Substitutions in a nanobody against a glycine cleavage system transcriptional repressor

The target is the glycine cleavage system transcriptional repressor from Halieaceae.

Target sequence: MQKAIVVSFIAEDRPGIVERLAAVVAEHGGNWEDARLSQLGGKFAGLALVNLPIAAEAALRDAIAGLAEEAIDCTVTDAGEMPAQQGELLTLALVGPDRPGIIHEVTRALRGAGLNLSRLESTVKSAPMSAEPLFHATLEARAPAATDRTTLEQELDRIAEAMGLEIDLLQRD

Starting nanobody, numbered sequentially rather than by an antibody scheme: QVQLQESGGGLVQPGGSLRLSCAASGTTRSLGWMGWYRQAPGKERELVASINRGDDIKYAESVEGRFTISRDNVKNTLYLQMNSLKPEDTAMYYCRDYLYESWGQGTQVTVSS

Modelled complex:
């Protein structure tokens, strides 16, 4: 009998973190499937979906916990069910002067419209000809067919006006 | 993505004027935060002027008072009116969309006797 677990981890960025975690997974009969990993802020961190025999679960969990001795902080949870159907993929792009609260306001609007956020990338970089930091972000979310696009667009426009942002909502499949 | 096409460059004598245009396509939304940049031979690309969606405008010190940036949201076109041109203004001029970080192909402005 097989089951799936999600392993989240974080460590100081250094060579070999993924190799070490992957070795532990393989040594216990686990199969490394989907993963989302990134270097950010001097750290390396992410999530990996692992499929394994139920009989091996206790030993694998113990081995993963033991990675703390190598300064790799891990958490293991049982995998959840994925929805059987997903709506259209929407992409939201934004830019503006860096200021607190941008992600909070934008994601609140997405949640209020019923969108399920699946990916977010952001960065702060200097504007040309000034020292002013600019916040850039791209968000991906799935929109149910019943999504009120007009109300969402109005709320995003309100946020853009209030915070001095440029926001564009793109439709993608 | 947005596609940007500059036009209006050319050869002009010192003291003359040119109007550059940047037409945007590949989107139905109005132009937002946009800029004009230029790059002279042997120099780095530099910002000339920018305008955000709220019509806040910034100019490089070297062109302030001589150049005017504007936008026509009906035509989805960005403009740069360049007056009192000097040989130092000779450069390839580029249009930029800050949201998509897109550049146009450029239009050459040459100011010489």
């Amino acid at each position: 009998m097989q089951k799936a677990i999600v392993v989240s981890f974080i460590a100081e960025d250094r060579p070999g973190i993924v190799e070490r975690l992957a070795a532990v997974v393989a040594e216990h009969g686990g199969n490394w499937e989907d993963a989302r990993l990134s270097q950010l802020g001097g750290k390396f961190a992410g999530l990996a979906l692992v499929n394994l025999p139920i009989a091996a679960e206790a030993a694998l969990r113990d081995a993963i916990a033991g990675l703390a001795e190598e300064a790799i902080d891990c958490t293991v949870t049982d995998a959840g069910e994925m929805p059987a159907q997903q709506g259209e993929l929407l992409t939201l792009a934004l830019v503006g002067p860096d200021r607190p609260g941008i992600i909070h306001e934008v994601t609140r609007a997405l949640r209020g419209a019923g969108l399920n956020l699946s990916r977010l990338e952001s960065t702060v970089k200097s504007a040309p000809m000034s020292a002013e930091p600019l916040f850039h972000a791209t968000l991906e979310a799935r929109a149910p067919a019943a999504t009120d696009r007009t109300t969402l667009e109005q709320e995003l426009d309100r946020i853009a006006e209030a915070m001095g942002l440029e926001i564009d909502l793109l439709q993608r499949d | 993505q947005v596609q940007l096409q500059e036009s209006g460059g050319g050869l002009v004598q010192p003291g003359g004027s040119l109007r550059l245009s940047c037409a945007a396509s590949g989107t139905t939304r109005s132009l937002g935060w946009m800029g004009w940049y230029r790059q002279a031979p042997g120099k780095e690309r530099e910002l000339v002027a920018s305008i955000n969606r709220g019509d806040d405008i910034k100019y490089a010190e070297s062109v302030e008072g001589r150049f005017t940036i504007s936008r026509d949201n009906v035509k989805n076109t960005l403009y740069l009116q360049m007056n009192s041109l000097k040989p130092e203004d000779t450069a390839m001029y580029y249009c930029r969309d800050y949201l998509y970080e897109s550049w146009g192909q450029g239009t050459q402005v040459t100011v010489s006797s």

Every structure and effect reported here comes from computational prediction and scoring, not from measurement.

Step 1, L99Y in CDR3, ranks worse than the starting design, which remains the incumbent. The binder's Leu99 lies against the target's strand residues Ala93, Leu94, Val95, Glu166 and Asp168. The tyrosine variant cannot be placed reliably, so there are no new contacts to explain the drop.

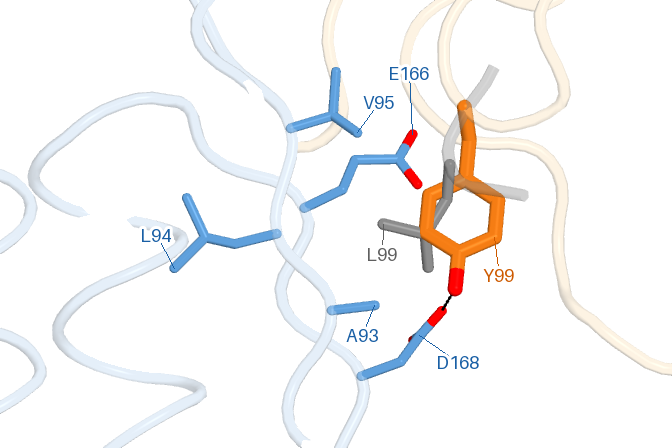
L99Y beside target Ala93, Leu94, Val95, Glu166 and Asp168, with the old side chain gray, the new one orange and target residues blue. Only one of the repeated predictions is pictured each time, with dashes for its possible hydrogen bonds; some don't hold up in repeat predictions, and the text doesn't count them.

Step 2, W33F in CDR1, is predicted to stabilize the complex. Trp33 covers target Val95, Gly96, Pro97 and Leu134. Phenylalanine trades Pro97 for Glu166, and the backbone of binder Gly32 gains a hydrogen bond to that glutamate. The smaller ring may let the loop settle closer while still covering this largely nonpolar patch. W33F is carried forward.

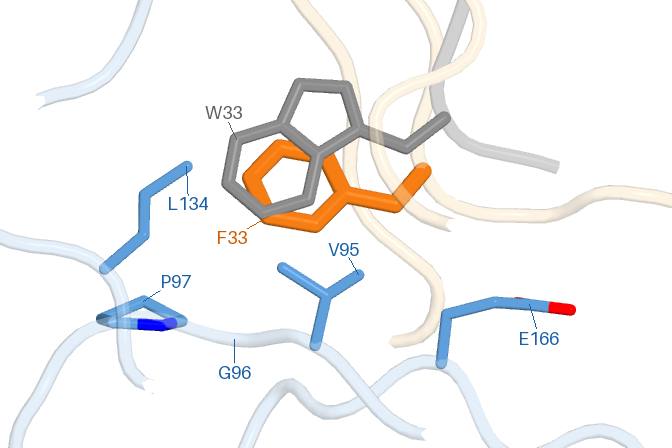
W33F with target Val95, Gly96, Pro97, Leu134 and Glu166.

Step 3, F33M + G54Y, scores about level with the incumbent. Met33 keeps only the packing against target Leu134, with a backbone hydrogen bond to Glu166. In CDR2, where glycine hardly reaches the target, Tyr54 meets Gly164 and hydrogen-bonds to the backbone of Ala160. Elsewhere, binder Gly32 loses its hydrogen bond and binder Tyr37 lets go of target Pro128. Gains and losses may cancel, and neither substitution is kept.

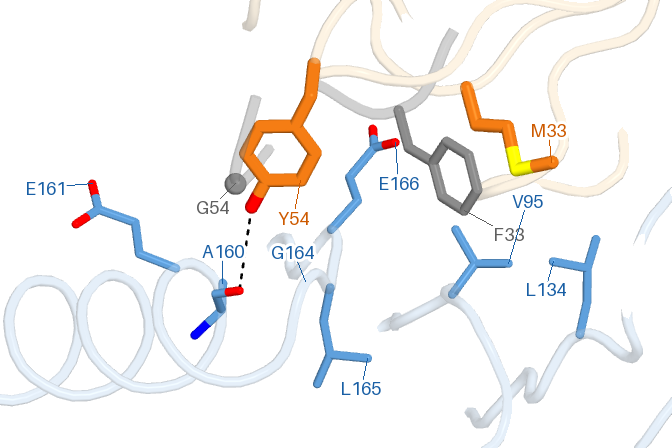
F33M + G54Y with target Val95, Leu134, Ala160, Gly164 and Glu166.

In step 4, R96K, the predicted effect is negative. Arg96 of CDR3 only grazes target Pro128, whereas lysine rests against it. The closer contact does not account for the result, and arginine stays.

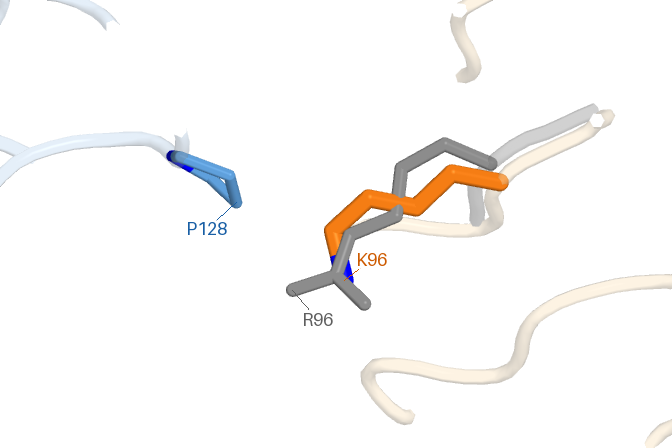
R96K next to target Pro128.

Step 5, E101D, scores far below the incumbent. Glu101 of CDR3 forms a salt bridge with target Lys125 and lies against His136. Aspartate keeps the charge but is one methylene shorter, so it may fall short of the lysine, although the variant's structure is too uncertain to confirm this.

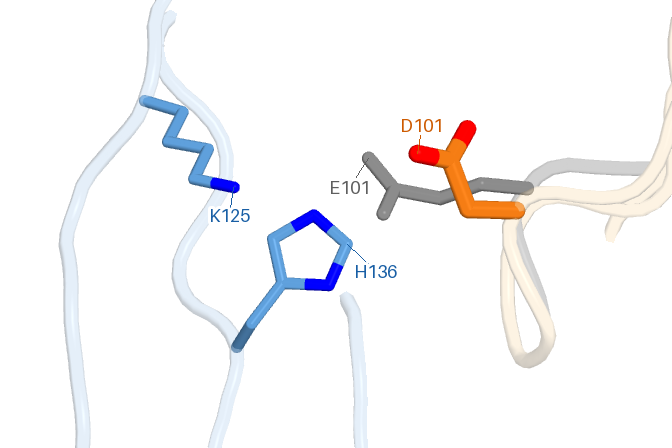
E101D with target Lys125 and His136.

For step 6, F33Y, the predicted effect is neutral. Tyrosine touches the same target residues as phenylalanine, namely Val95, Gly96, Leu134 and Glu166, and binder Tyr100 picks up a contact with target Ala93. The added hydroxyl seems tolerated without contributing much. The incumbent keeps Phe33.

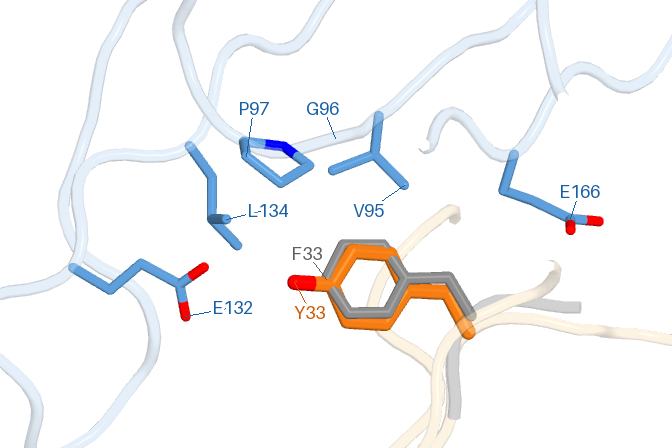
F33Y among target Val95, Gly96, Pro97, Glu132, Leu134 and Glu166.

Step 7, E101Y, is predicted to destabilize the complex greatly and is dropped. No dependable arrangement emerges, but a neutral ring cannot replace the salt bridge to target Lys125. Together with E101D, this suggests that the position needs both the charge and the reach of glutamate.

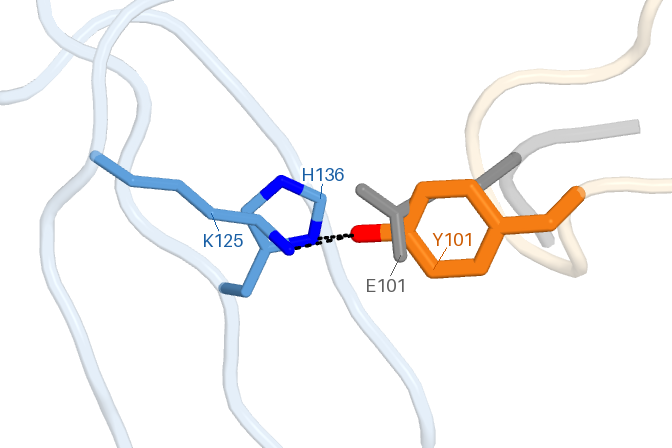
E101Y with target Lys125 and His136.

Step 8, M34L in CDR1, ranks about the same as the incumbent. Neither side chain makes lasting contact with the target, which fits the lack of effect from exchanging one hydrophobic residue for another. Met34 is retained.

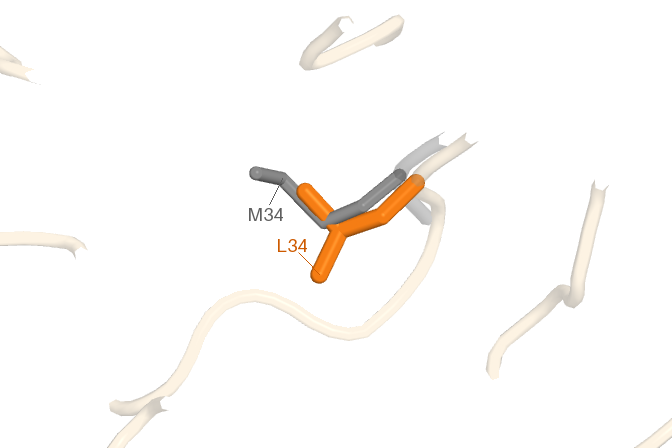
M34L, with no target residue near enough to be drawn.

Step 9, D56E in CDR2, is superior by the score. Asp56 has no stable partner on the target, while Glu56 forms a salt bridge with the target's loop residue Arg99. The charge is unchanged, so the extra methylene probably brings the carboxylate within range. The incumbent now carries W33F + D56E.

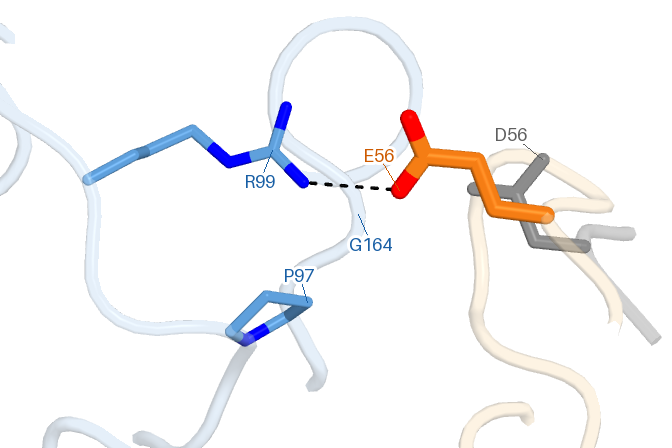
D56E with target Pro97, Arg99 and Gly164.

Step 10, F33R, ranks worse. Arginine forms a salt bridge with target Glu132 and still touches Leu134, but gives up the contacts Phe33 makes in this incumbent with Val95, Gly96 and Pro97. Among other shifts, the hydrogen bond from binder Gly32 disappears. A new charge pair apparently does not repay uncovering the nonpolar patch, and Phe33 stays.

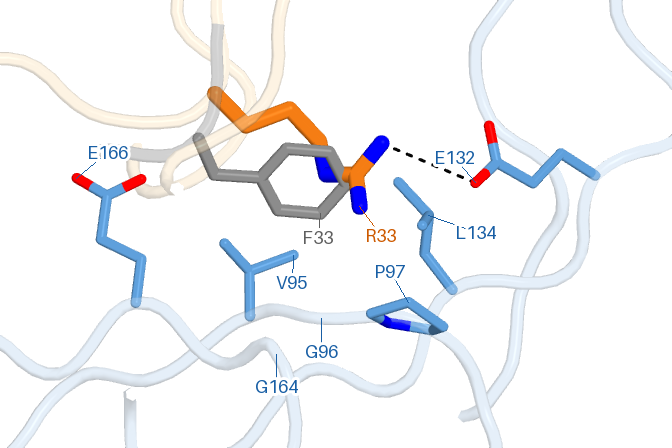
F33R with target Val95, Gly96, Pro97, Glu132, Leu134 and Glu166.

Step 11, R96E + Y98F, is far inferior by the score. In the incumbent both CDR3 residues lean on target Pro128, and Tyr98 also meets Leu134. Glu96 has no persistent contact, and Phe98 keeps only Leu134. Binder Tyr37 and Trp103 lose Pro128 as well, including the hydrogen bond from Tyr37 to its backbone. Dismantling the cluster around this proline likely explains the drop, though the charge reversal and the missing hydroxyl cannot be judged separately. Both substitutions are discarded.

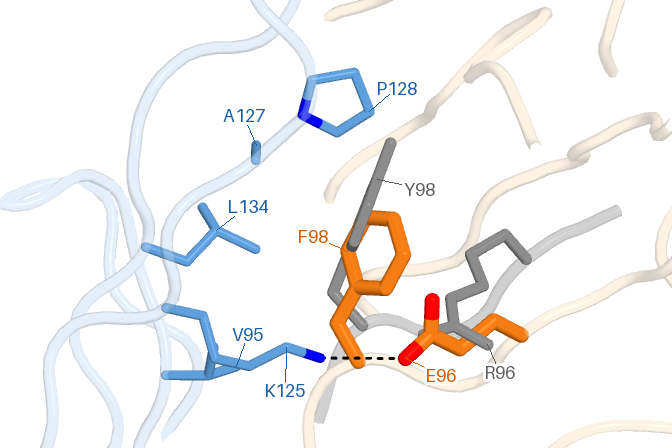
R96E + Y98F with target Val95, Lys125, Ala127, Pro128 and Leu134.

Step 12, R29Y + N52T, scores below the incumbent and is not kept. Arg29 of CDR1 forms salt bridges with target Glu166 and Asp168 and hydrogen-bonds to the backbone of Ile167, and tyrosine holds none of these. In CDR2, Thr52 keeps the asparagine's contact with target Gly164 and adds Pro97. Removing a positive charge from the acidic strand is the plausible cost, but neither substitution is tested alone.

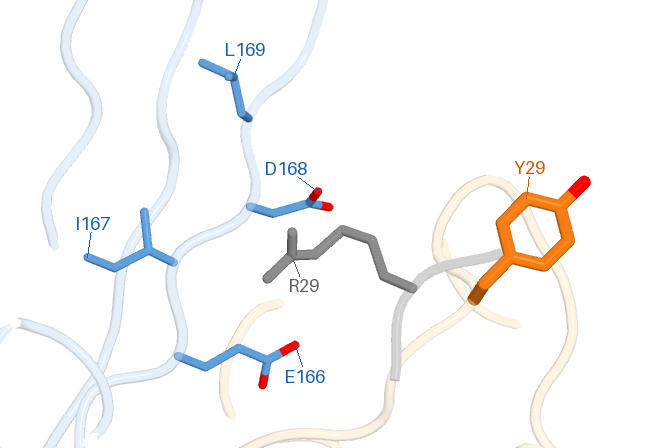
R29Y with target Glu166, Ile167, Asp168 and Leu169.

Step 13, G54K, has a negative predicted effect. Gly54 only skims target Ala160, Glu161 and Gly164. Lysine lies against Glu161 without forming a salt bridge, while binder Arg29 and Gly32 lose their hydrogen bonds to target Ile167 and Glu166. The long side chain may nudge CDR1 out of position. Glycine remains.

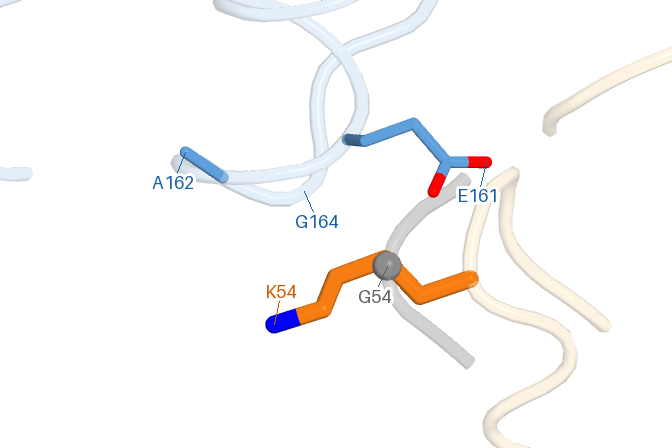
G54K near target Glu161, Ala162 and Gly164.

Step 14, L31I + L99Y, scores far above the incumbent and replaces it. Leu31 of CDR1 just brushes target Glu166, and Ile31 makes no sustained contact. Tyr99 keeps the leucine's packing against target Ala93, Val95 and Glu166, drops Leu94, and adds packing and a hydrogen bond with Asp168, which loses its bond to binder Tyr100. Binder Phe33 shifts from target Val95 to Glu166, and binder Arg53 and Trp103 gain contacts with target Gly164 and Met129, respectively.

Tyrosine seems suited to a surface with nonpolar residues beside a carboxylate, yet L99Y alone ranks worse in step 1. Its value therefore appears to depend on context, whether L31I, the earlier W33F and D56E, or some combination, and neither new substitution can take sole credit.

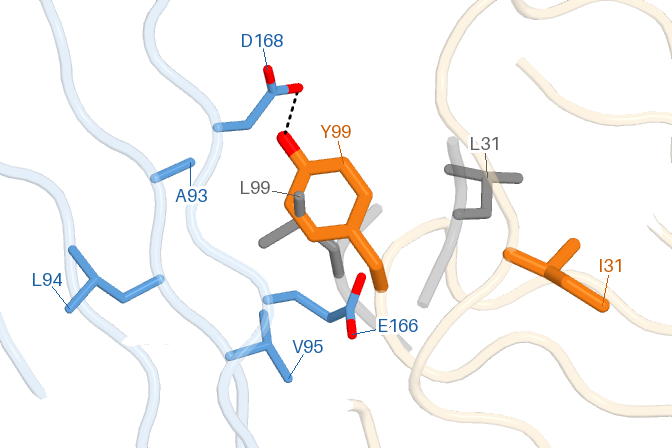
L31I + L99Y with target Ala93, Leu94, Val95, Glu166 and Asp168.

Step 15, R53N in CDR2, is predicted to destabilize the complex. Arg53 rests against target Ala160 and Gly164 and forms a salt bridge with Glu166. The shorter, neutral asparagine merely touches Leu165 and Glu166, and binder Arg29 loses its hydrogen bond to target Ile167. The lost charge pair is the likely cause, and Arg53 is retained.

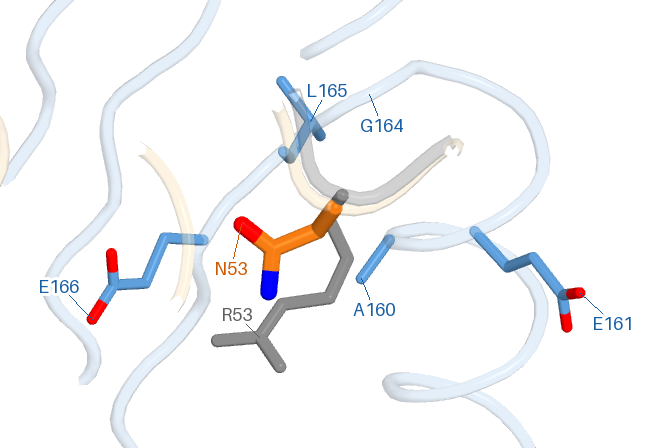
R53N with target Ala160, Glu161, Gly164, Leu165 and Glu166.

The best design is the one from step 14, carrying L31I + W33F + D56E + L99Y, and it ranks far better than the start.

Final sequence: QVQLQESGGGLVQPGGSLRLSCAASGTTRSIGFMGWYRQAPGKERELVASINRGDEIKYAESVEGRFTISRDNVKNTLYLQMNSLKPEDTAMYYCRDYYYESWGQGTQVTVSS

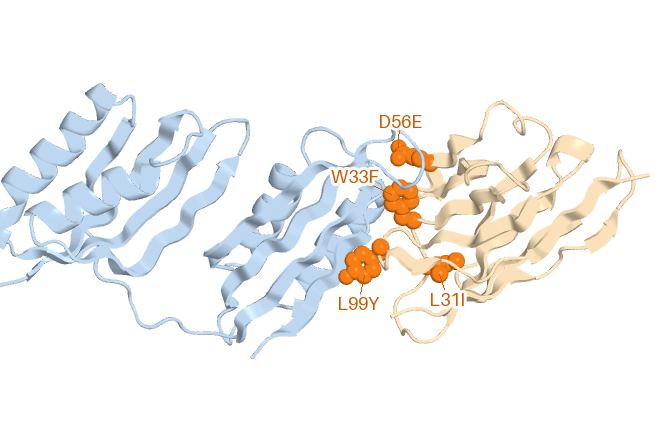
The whole final complex, with the target pale blue, the binder pale orange and side chains that differ from the start as orange spheres.

The predictions favor a binder that meets this target's charges with long, oppositely charged side chains. Binder Arg29 and Arg53 face the acidic strand bearing Glu166 and Asp168, while Glu101 pairs with target Lys125 and Glu56 with target Arg99. Binder Lys58, never varied, pairs with target Glu132. Aromatic residues supply much of the packing: phenylalanine or tyrosine at 33 over target Gly96 and Leu134, and binder Tyr37, Tyr98 and Trp103 around the target's Pro128 and Met129 loop. Tyrosine at 99 is favored in the company of Ile31, Phe33 and Glu56, but not on its own.

The predictions argue against shortening either glutamate, placing tyrosine at 101, arginine at 33 or lysine at 54 or 96, and any change that removes the arginines from the acidic strand or loosens the cluster around target Pro128.